Interviewer: The target is an anti-anti-sigma regulatory factor from Kribbella, possibly one domain of it: MAVQKQVTGDTRQQTPQITVQVADGMIVVAATGRIGRFVAAELRDDLLQIWPACAGILAVDLSACTYLSVDAVRTLQEIWRRPTRAGGELRVLANHPDVVTALDDANIPRIRASGSSARRGSPFATSTAAPS

The starting minibinder has 72 residues: MFSFTAEFIKKGKPLRVKLRLPDSKTYTVLSKHSSKSEIKSKFSSAFKKVKNKIEYKALKILFELVERKLKK

Predicted complex (target, then binder):
């Protein structure tokens, strides 16, 4: 369902589908819209380059993602199952029910919306947030 | 707090990367036409602003990713 209206961008025309940010020592990889086979390949290349060297939080922000292809799920599984020597920690955020289901079916832990006052900003910060 | 963003822009055109330094309201734009020197130079300013080793390592990862994407 391509309900990402013009405001949130079209996956092909206006909003980049992948953004990488360094903030407060975290690396945040955001993927938006429909993550089909071609975008999943780009995401895989990025994540597999980032993860081995990651010493802090790698946050994969799928909160604006509406579909996650099996290839993208497989990449996240690989990362989750392979801890880094540098001590990196994976955090995943998702909103859309189809994306949540895909992650849960693949046993990929994700940040749950906890009631602990997320006033402090990033849902990824700190928080020893409960696993899925 | 340190924040440095690389936004990868692709609209049926060659890839562009918008880089935003902390406390900056402007972007520096890089493309496949940017030399490795230019890319390093833009990141050099950001490396001077990191506050600790964790931030440095994260920024180094981002730098290497941007180089790979633009020089592919």
């Amino acid at each position: 369902m391509a309900v990402q209206k013009q405001v949130t961008g079209d996956t092909r025309q206006q909003t980049p589908q992948i953004t990488v940010q360094v903030a407060d020592g975290m690396i945040v990889v955001a993927a938006t819209g429909r993550i089909g086979r071609f975008v999943a390949a780009e995401l895989r290349d990025d994540l597999l380059q980032i993860w081995p060297a990651c010493a802090g939080i790698l946050a994969v922000d799928l909160s604006a993602c509406t579909y996650l292809s099996v290839d993208a799920v497989r990449t996240l599984q690989e990362i989750w199952r392979r801890p880094t020597r540098a001590g990196g920690e994976l955090r995943v955020l998702a909103n859309h029910p189809d994306v949540v289901t895909a992650l849960d079916d693949a046993n990929i832990p994700r940040i749950r919306a906890s009631g602990s006052s997320a006033r402090r900003g990033s849902p990824f910060a700190t928080s020893t947030a409960a696993p899925s | 707090m340190f924040s440095f963003t690389a936004e990868f822009i692709k609209k049926g055109k060659p890839l562009r990367v918008k880089l935003r330094l902390p406390d900056s309201k402007t972007y520096t734009v890089l493309s496949k036409h940017s030399s490795k020197s230019e890319i390093k130079s833009k990141f050099s300013s950001a490396f001077k602003k990191v506050k600790n080793k964790i931030e440095y390592k994260a920024l180094k990862i981002l730098f290497e990713l941007v180089e790979r994407k633009l020089k592919k």

Where do they meet?

Designer: The binder's first strand pairs with the target strand carrying Ile18, Val20 and Val22. Its second helix covers target Val20, Val22, Ile27 and Ile50, with acidic Glu42 and Asp46 nearby. All structures and binding effects here are computed, not measured.

Interviewer: Binder Phe4 forms a backbone hydrogen bond with target Val22. Might p.Phe4Val be expected to bind more poorly?

Designer: No, it is predicted to bind better and becomes the working design. The bond persists, and binder Lys69 now rests against target Asp46. Valine's preference for strands may steady the pairing.

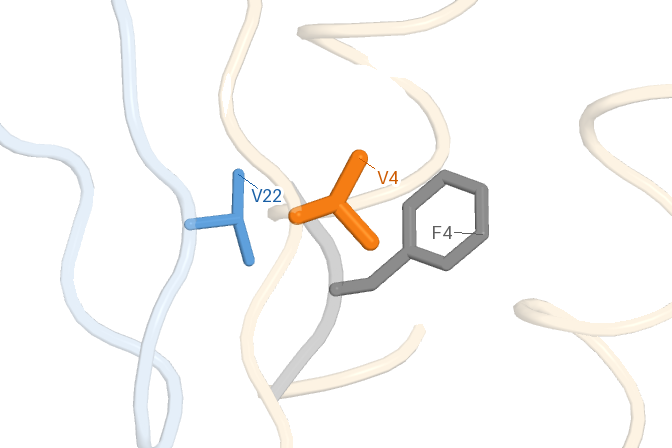
The p.Phe4Val edit beside target Val22, with the old side chain gray, the new orange and target residues blue. Dashes in these pictures mark polar contacts in a single prediction; a bond that most other predictions lack is treated as absent in the text.

Interviewer: In the helix, binder Ala58 touches target Val22, Gly25 and Ile27. Would p.Ala58Gly beat the working design?

Designer: Most likely, by the prediction, so it is kept. Glycine only grazes target Val22 and Ile27, and binder Leu65 loses target Val20. These contacts don't explain the gain.

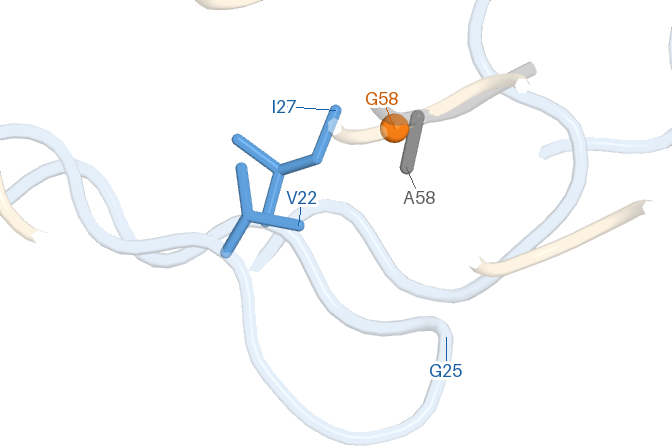
The p.Ala58Gly edit with target Val22, Gly25 and Ile27.

Interviewer: Binder Phe8 lies against target Ile18 and Val20, and binder Lys10 forms a salt bridge with target Glu42. Is combining p.Phe8Glu, p.Lys10Gln and p.Gly58Pro an improvement?

Designer: No, a large predicted regression. The binder shifts: its Glu8 meets target Glu42, its Gln10 meets target Pro16, and proline restores alanine's former contacts. Lost hydrophobic cover, the missing bridge or a strained helix could each contribute.

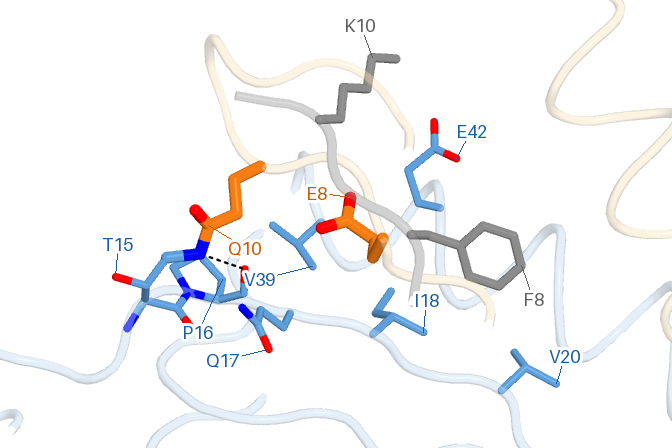
The p.Phe8Glu and p.Lys10Gln edits near target Pro16, Ile18, Val20 and Glu42.

Interviewer: Binder Leu62 sits on target Val20 and Val22. After p.Leu62Gln, does binding go down?

Designer: Yes, predicted binding falls sharply, and no reliable placement emerges. Burying a polar amide against these valines probably costs hydrogen bonds to water that their side chains cannot replace.

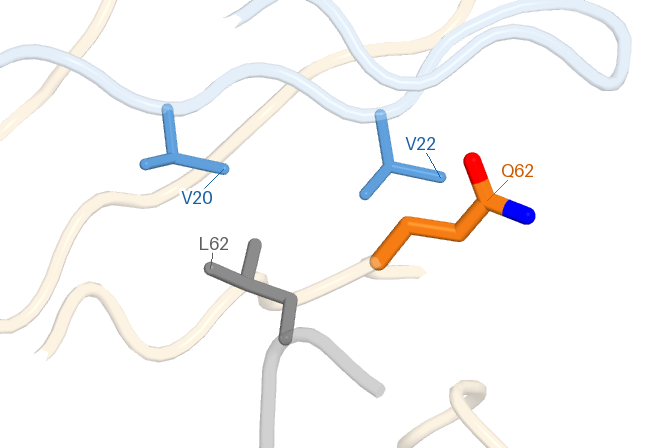
The p.Leu62Gln variant overlaid on the earlier pose, with target Val20 and Val22.

Interviewer: Binder Met1 brushes target Asp24, binder Lys10 pairs with target Glu42, and Pro14, in the binder's second strand, has no lasting contact. Is p.Met1Ser with p.Lys10Arg and p.Pro14Arg better, worse or the same?

Designer: Better, as modelled, and all three carry forward. Binder Arg10 keeps the bridge and reaches target Phe38, while the other two gain no contacts. Arginine's flat, charged end suits aromatic rings, but no edit can be credited separately.

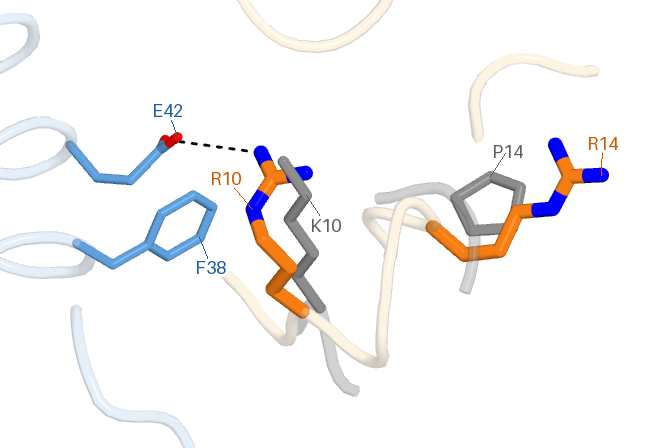
The p.Lys10Arg and p.Pro14Arg edits, with target Phe38 and Glu42.

Interviewer: Binder Glu7 skims target Ile18 and Thr19. Would p.Glu7Asp raise or lower binding?

Designer: Neither, according to the prediction, so glutamate stays. Aspartate touches target Pro16 and hydrogen-bonds to Thr19, perhaps merely replacing a bond to water.

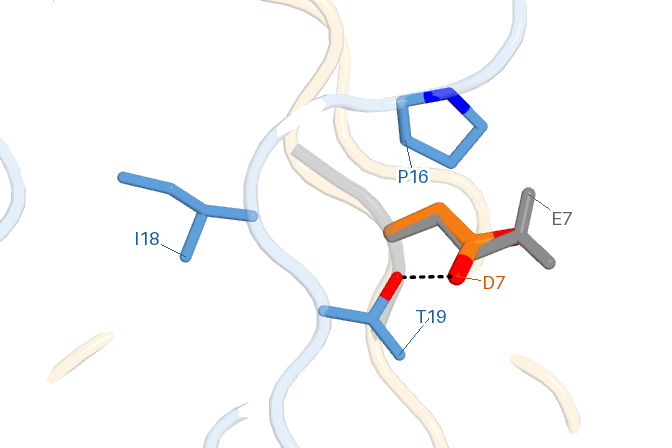
The p.Glu7Asp edit with target Pro16, Ile18 and Thr19.

Interviewer: On the pairing strand, binder Thr5 leans on target Gln21. Might p.Thr5Met bind more poorly?

Designer: No, similar binding is expected, and threonine stays. Methionine touches the same glutamine, while binder Lys69 loses its bridge to target Glu42. Extra length seems to offer little here.

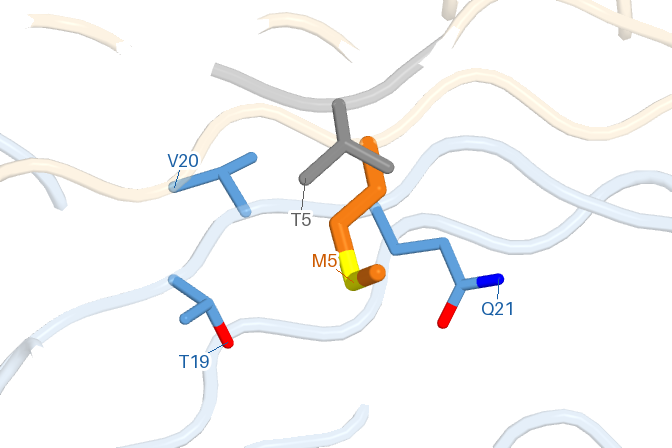
The p.Thr5Met edit with target Thr19, Val20 and Gln21.

Interviewer: Binder Phe2 grazes target Val22 through Asp24, binder Arg10 engages target Phe38 and Glu42, and binder Leu65 touches target Asp46 and Ile50. Would p.Phe2Tyr, p.Arg10Leu and p.Leu65Phe together beat the working design?

Designer: Probably not; the variant is predicted to fall far short. Tyrosine bonds backbone to backbone with target Asp24, and phenylalanine adds target Val20 and Gln49. But binder Leu10 has no stable partner, and binder Lys69 loses its packing against target Asp46. Losing arginine or crowding the helix could be responsible.

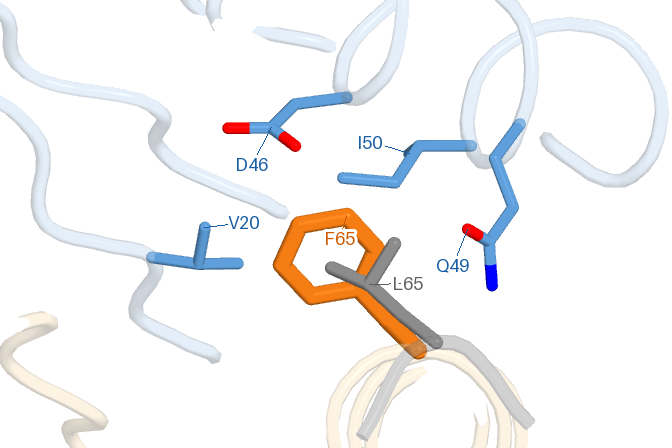
The p.Leu65Phe edit with target Val20, Asp46, Gln49 and Ile50.

Interviewer: Beside that loosely placed Phe2, binder Ser3 hydrogen-bonds to target Gln21, while binder Glu64 bonds through its backbone to target Gln49. Do p.Phe2Glu, p.Ser3Leu and p.Glu64Ala together improve binding?

Designer: No, predicted binding is neither better nor worse, so none is kept. Glutamate takes over bonding to target Gln21, leucine pairs with target Val22, and alanine scarcely reaches target Gln49. Gains and losses may cancel.

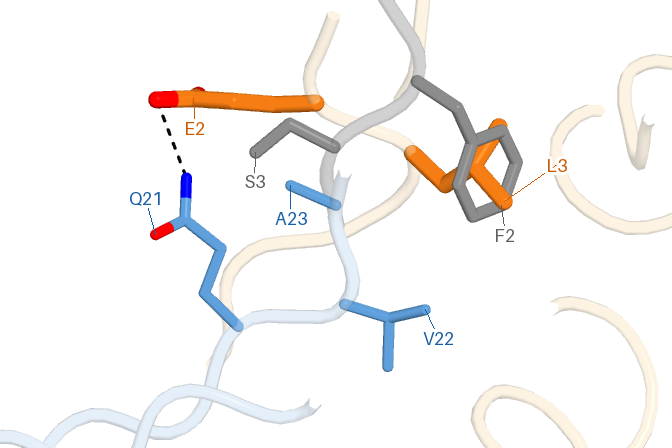
The p.Phe2Glu and p.Ser3Leu edits near target Gln21, Val22 and Ala23, with the old binder overlaid on the new pose.

Interviewer: Binder Leu59, in the helix, just reaches target Val22. Does binding drop after p.Leu59Ile?

Designer: No, it stays level in the prediction, and leucine remains. Isoleucine sits more snugly against that valine, but the contact may be too peripheral to matter.

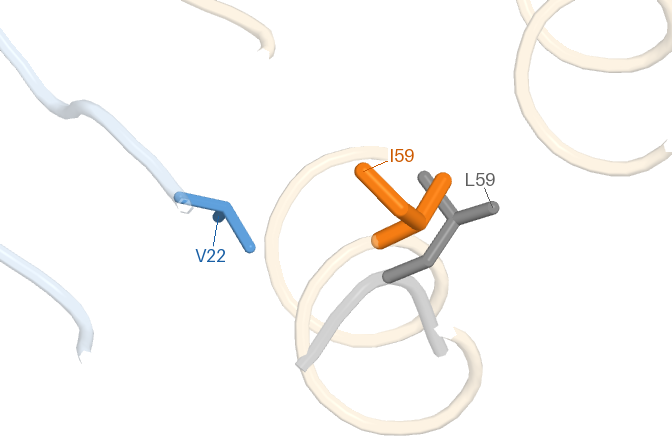
The p.Leu59Ile edit beside target Val22.

Interviewer: Returning to binder Ser3 and its bond to target Gln21, is p.Ser3Gln better, worse or the same?

Designer: About the same, as computed, so serine stays. Glutamine lies against target Gln21 and Ala23, and binder Thr5 now bonds to target Gln21, possibly compensating for serine.

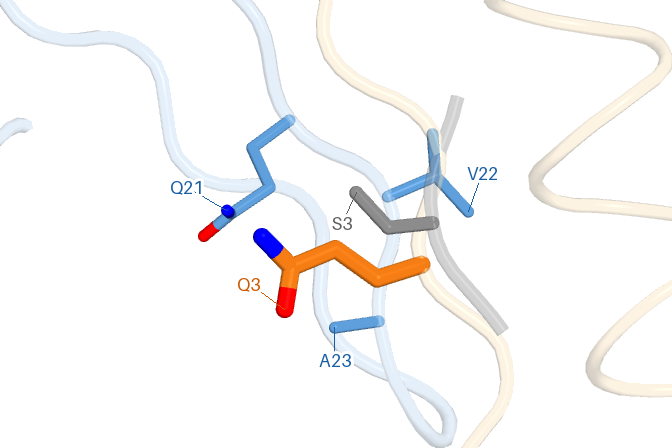
The p.Ser3Gln edit with target Gln21, Val22 and Ala23.

Interviewer: Near the helix end, binder Arg68 touches and hydrogen-bonds to target Gln49. Would p.Arg68His raise or lower binding?

Designer: Neither is expected, and arginine stays. Histidine bonds to target Asp45 instead, and binder Leu65 picks up target Gln49, apparently an even exchange.

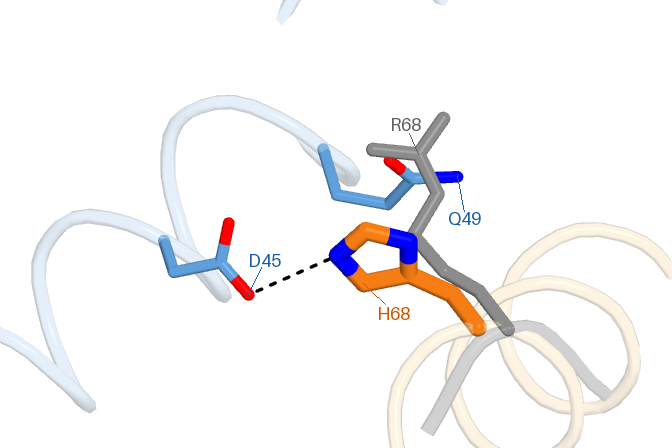
The p.Arg68His edit with target Asp45 and Gln49.

Interviewer: Binder Ala6 pairs with target Val20 through the backbone, binder Glu7 skims the target strand, and binder Leu62 covers target Val20 and Val22. Might p.Ala6Lys, p.Glu7Ala and p.Leu62Trp together weaken binding?

Designer: Yes, much poorer binding is expected. The placement is too uncertain to assign contacts, though two larger side chains could overcrowd the interface.

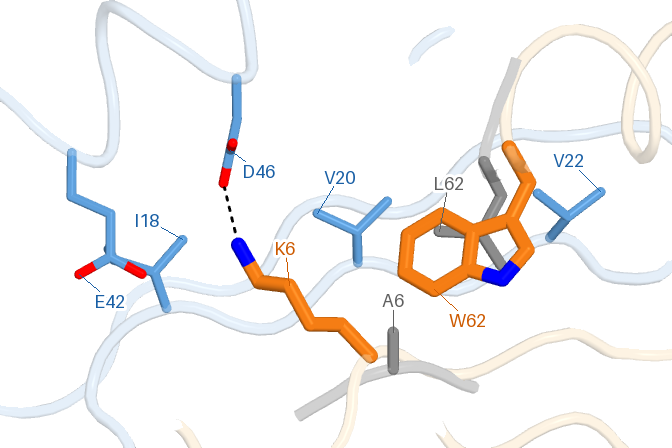
The p.Ala6Lys and p.Leu62Trp edits with target Ile18, Val20, Val22, Glu42 and Asp46.

Interviewer: Would p.Leu62Trp alone, over those same valines, beat the working design?

Designer: Probably not; it is predicted to fall short. Tryptophan touches both and bonds to the backbone of target Val20, but binder Thr5 loses target Gln21. The ring may fit less comfortably than leucine. This milder loss suggests the strand edits added to the previous one.

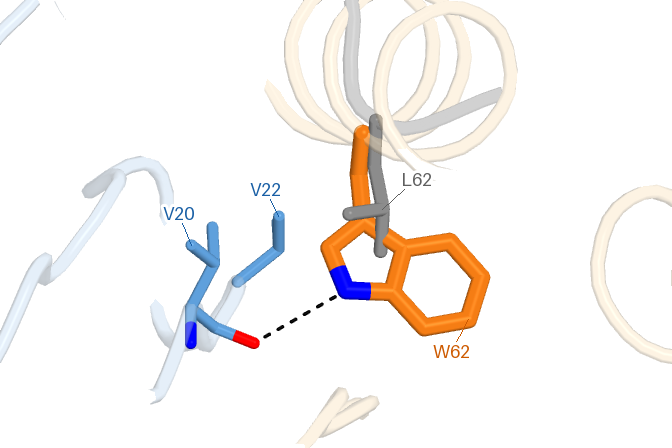
The p.Leu62Trp edit with target Val20 and Val22.

Interviewer: Binder Phe8 covers target Ile18 and Val20, binder Leu62 covers target Val20 and Val22, and binder Glu64 bonds to target Gln49. Is p.Phe8Leu with p.Leu62Tyr and p.Glu64Asp an improvement?

Designer: No, a severe predicted regression. Tyrosine and aspartate keep those contacts, but binder Leu8 meets target Glu42 instead, the pose moves, and binder Val4 unpairs from target Val22. Reshaped hydrophobic packing may dislodge the strand, though no edit is isolated.

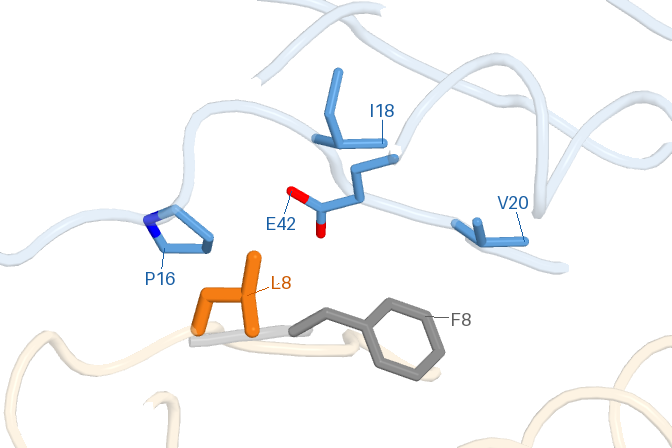
The p.Phe8Leu edit with target Pro16, Ile18, Val20 and Glu42.

Interviewer: Binder Ala6 has that backbone bond to target Val20. After p.Ala6Phe, does binding go down?

Designer: Yes, predicted binding drops steeply. The strand slips by two residues: binder Phe2, Val4 and Phe6 now pair with target Val22, Val20 and Ile18, respectively. The original alignment probably lacks room for a large side chain.

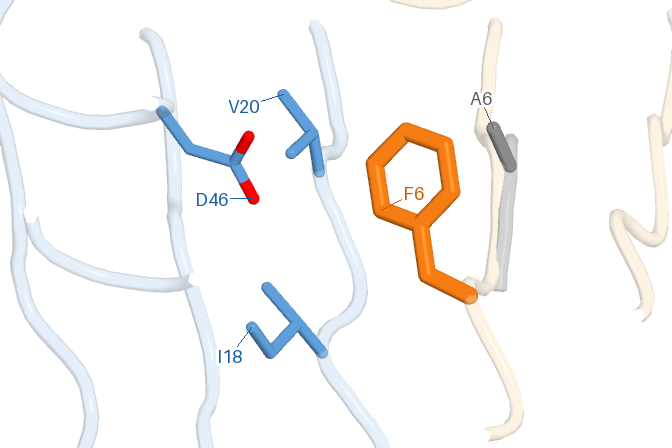
The p.Ala6Phe edit near target Ile18, Val20 and Asp46, with the old binder overlaid on the new pose.

Interviewer: Which design is best overall?

Designer: The one carrying p.Met1Ser, p.Phe4Val, p.Lys10Arg, p.Pro14Arg and p.Ala58Gly. Its interface is confidently modelled, and its predicted binding is far better than at the start: SFSVTAEFIRKGKRLRVKLRLPDSKTYTVLSKHSSKSEIKSKFSSAFKKVKNKIEYKGLKILFELVERKLKK

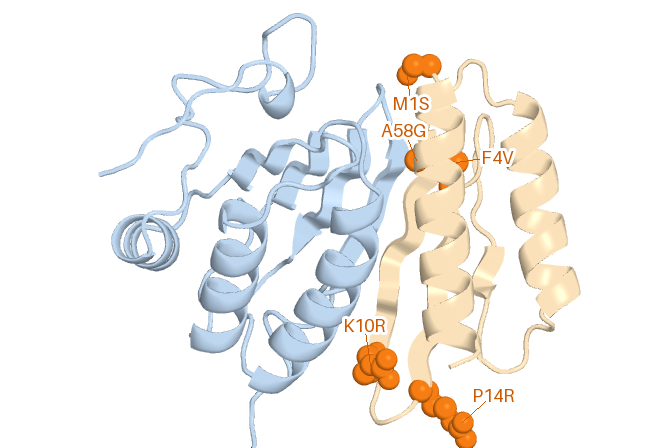
The final complex, with the target pale blue, the binder pale orange and changed side chains as orange spheres.

Interviewer: What does this target want from a binder?

Designer: The predictions favor a strand paired through binder positions 4, 6 and 8, carrying valine, a small alanine and a hydrophobic phenylalanine, respectively. At 10, they favor a positive side chain facing target Glu42, though the evidence at 8 and 10 comes from combined edits.

On the binder helix, they favor glycine at 58 and leucine at 62. Binder Ile61 and Leu65 extend the hydrophobic face, and binder Lys69 meets the target's acids. Binder positions 3, 5, 7, 59 and 68 tolerate the substitutions tried. Avoid a polar amide or bulky ring at 62, bulk at 6, and combinations that strip away the hydrophobic cover at 8 or the salt bridge at 10.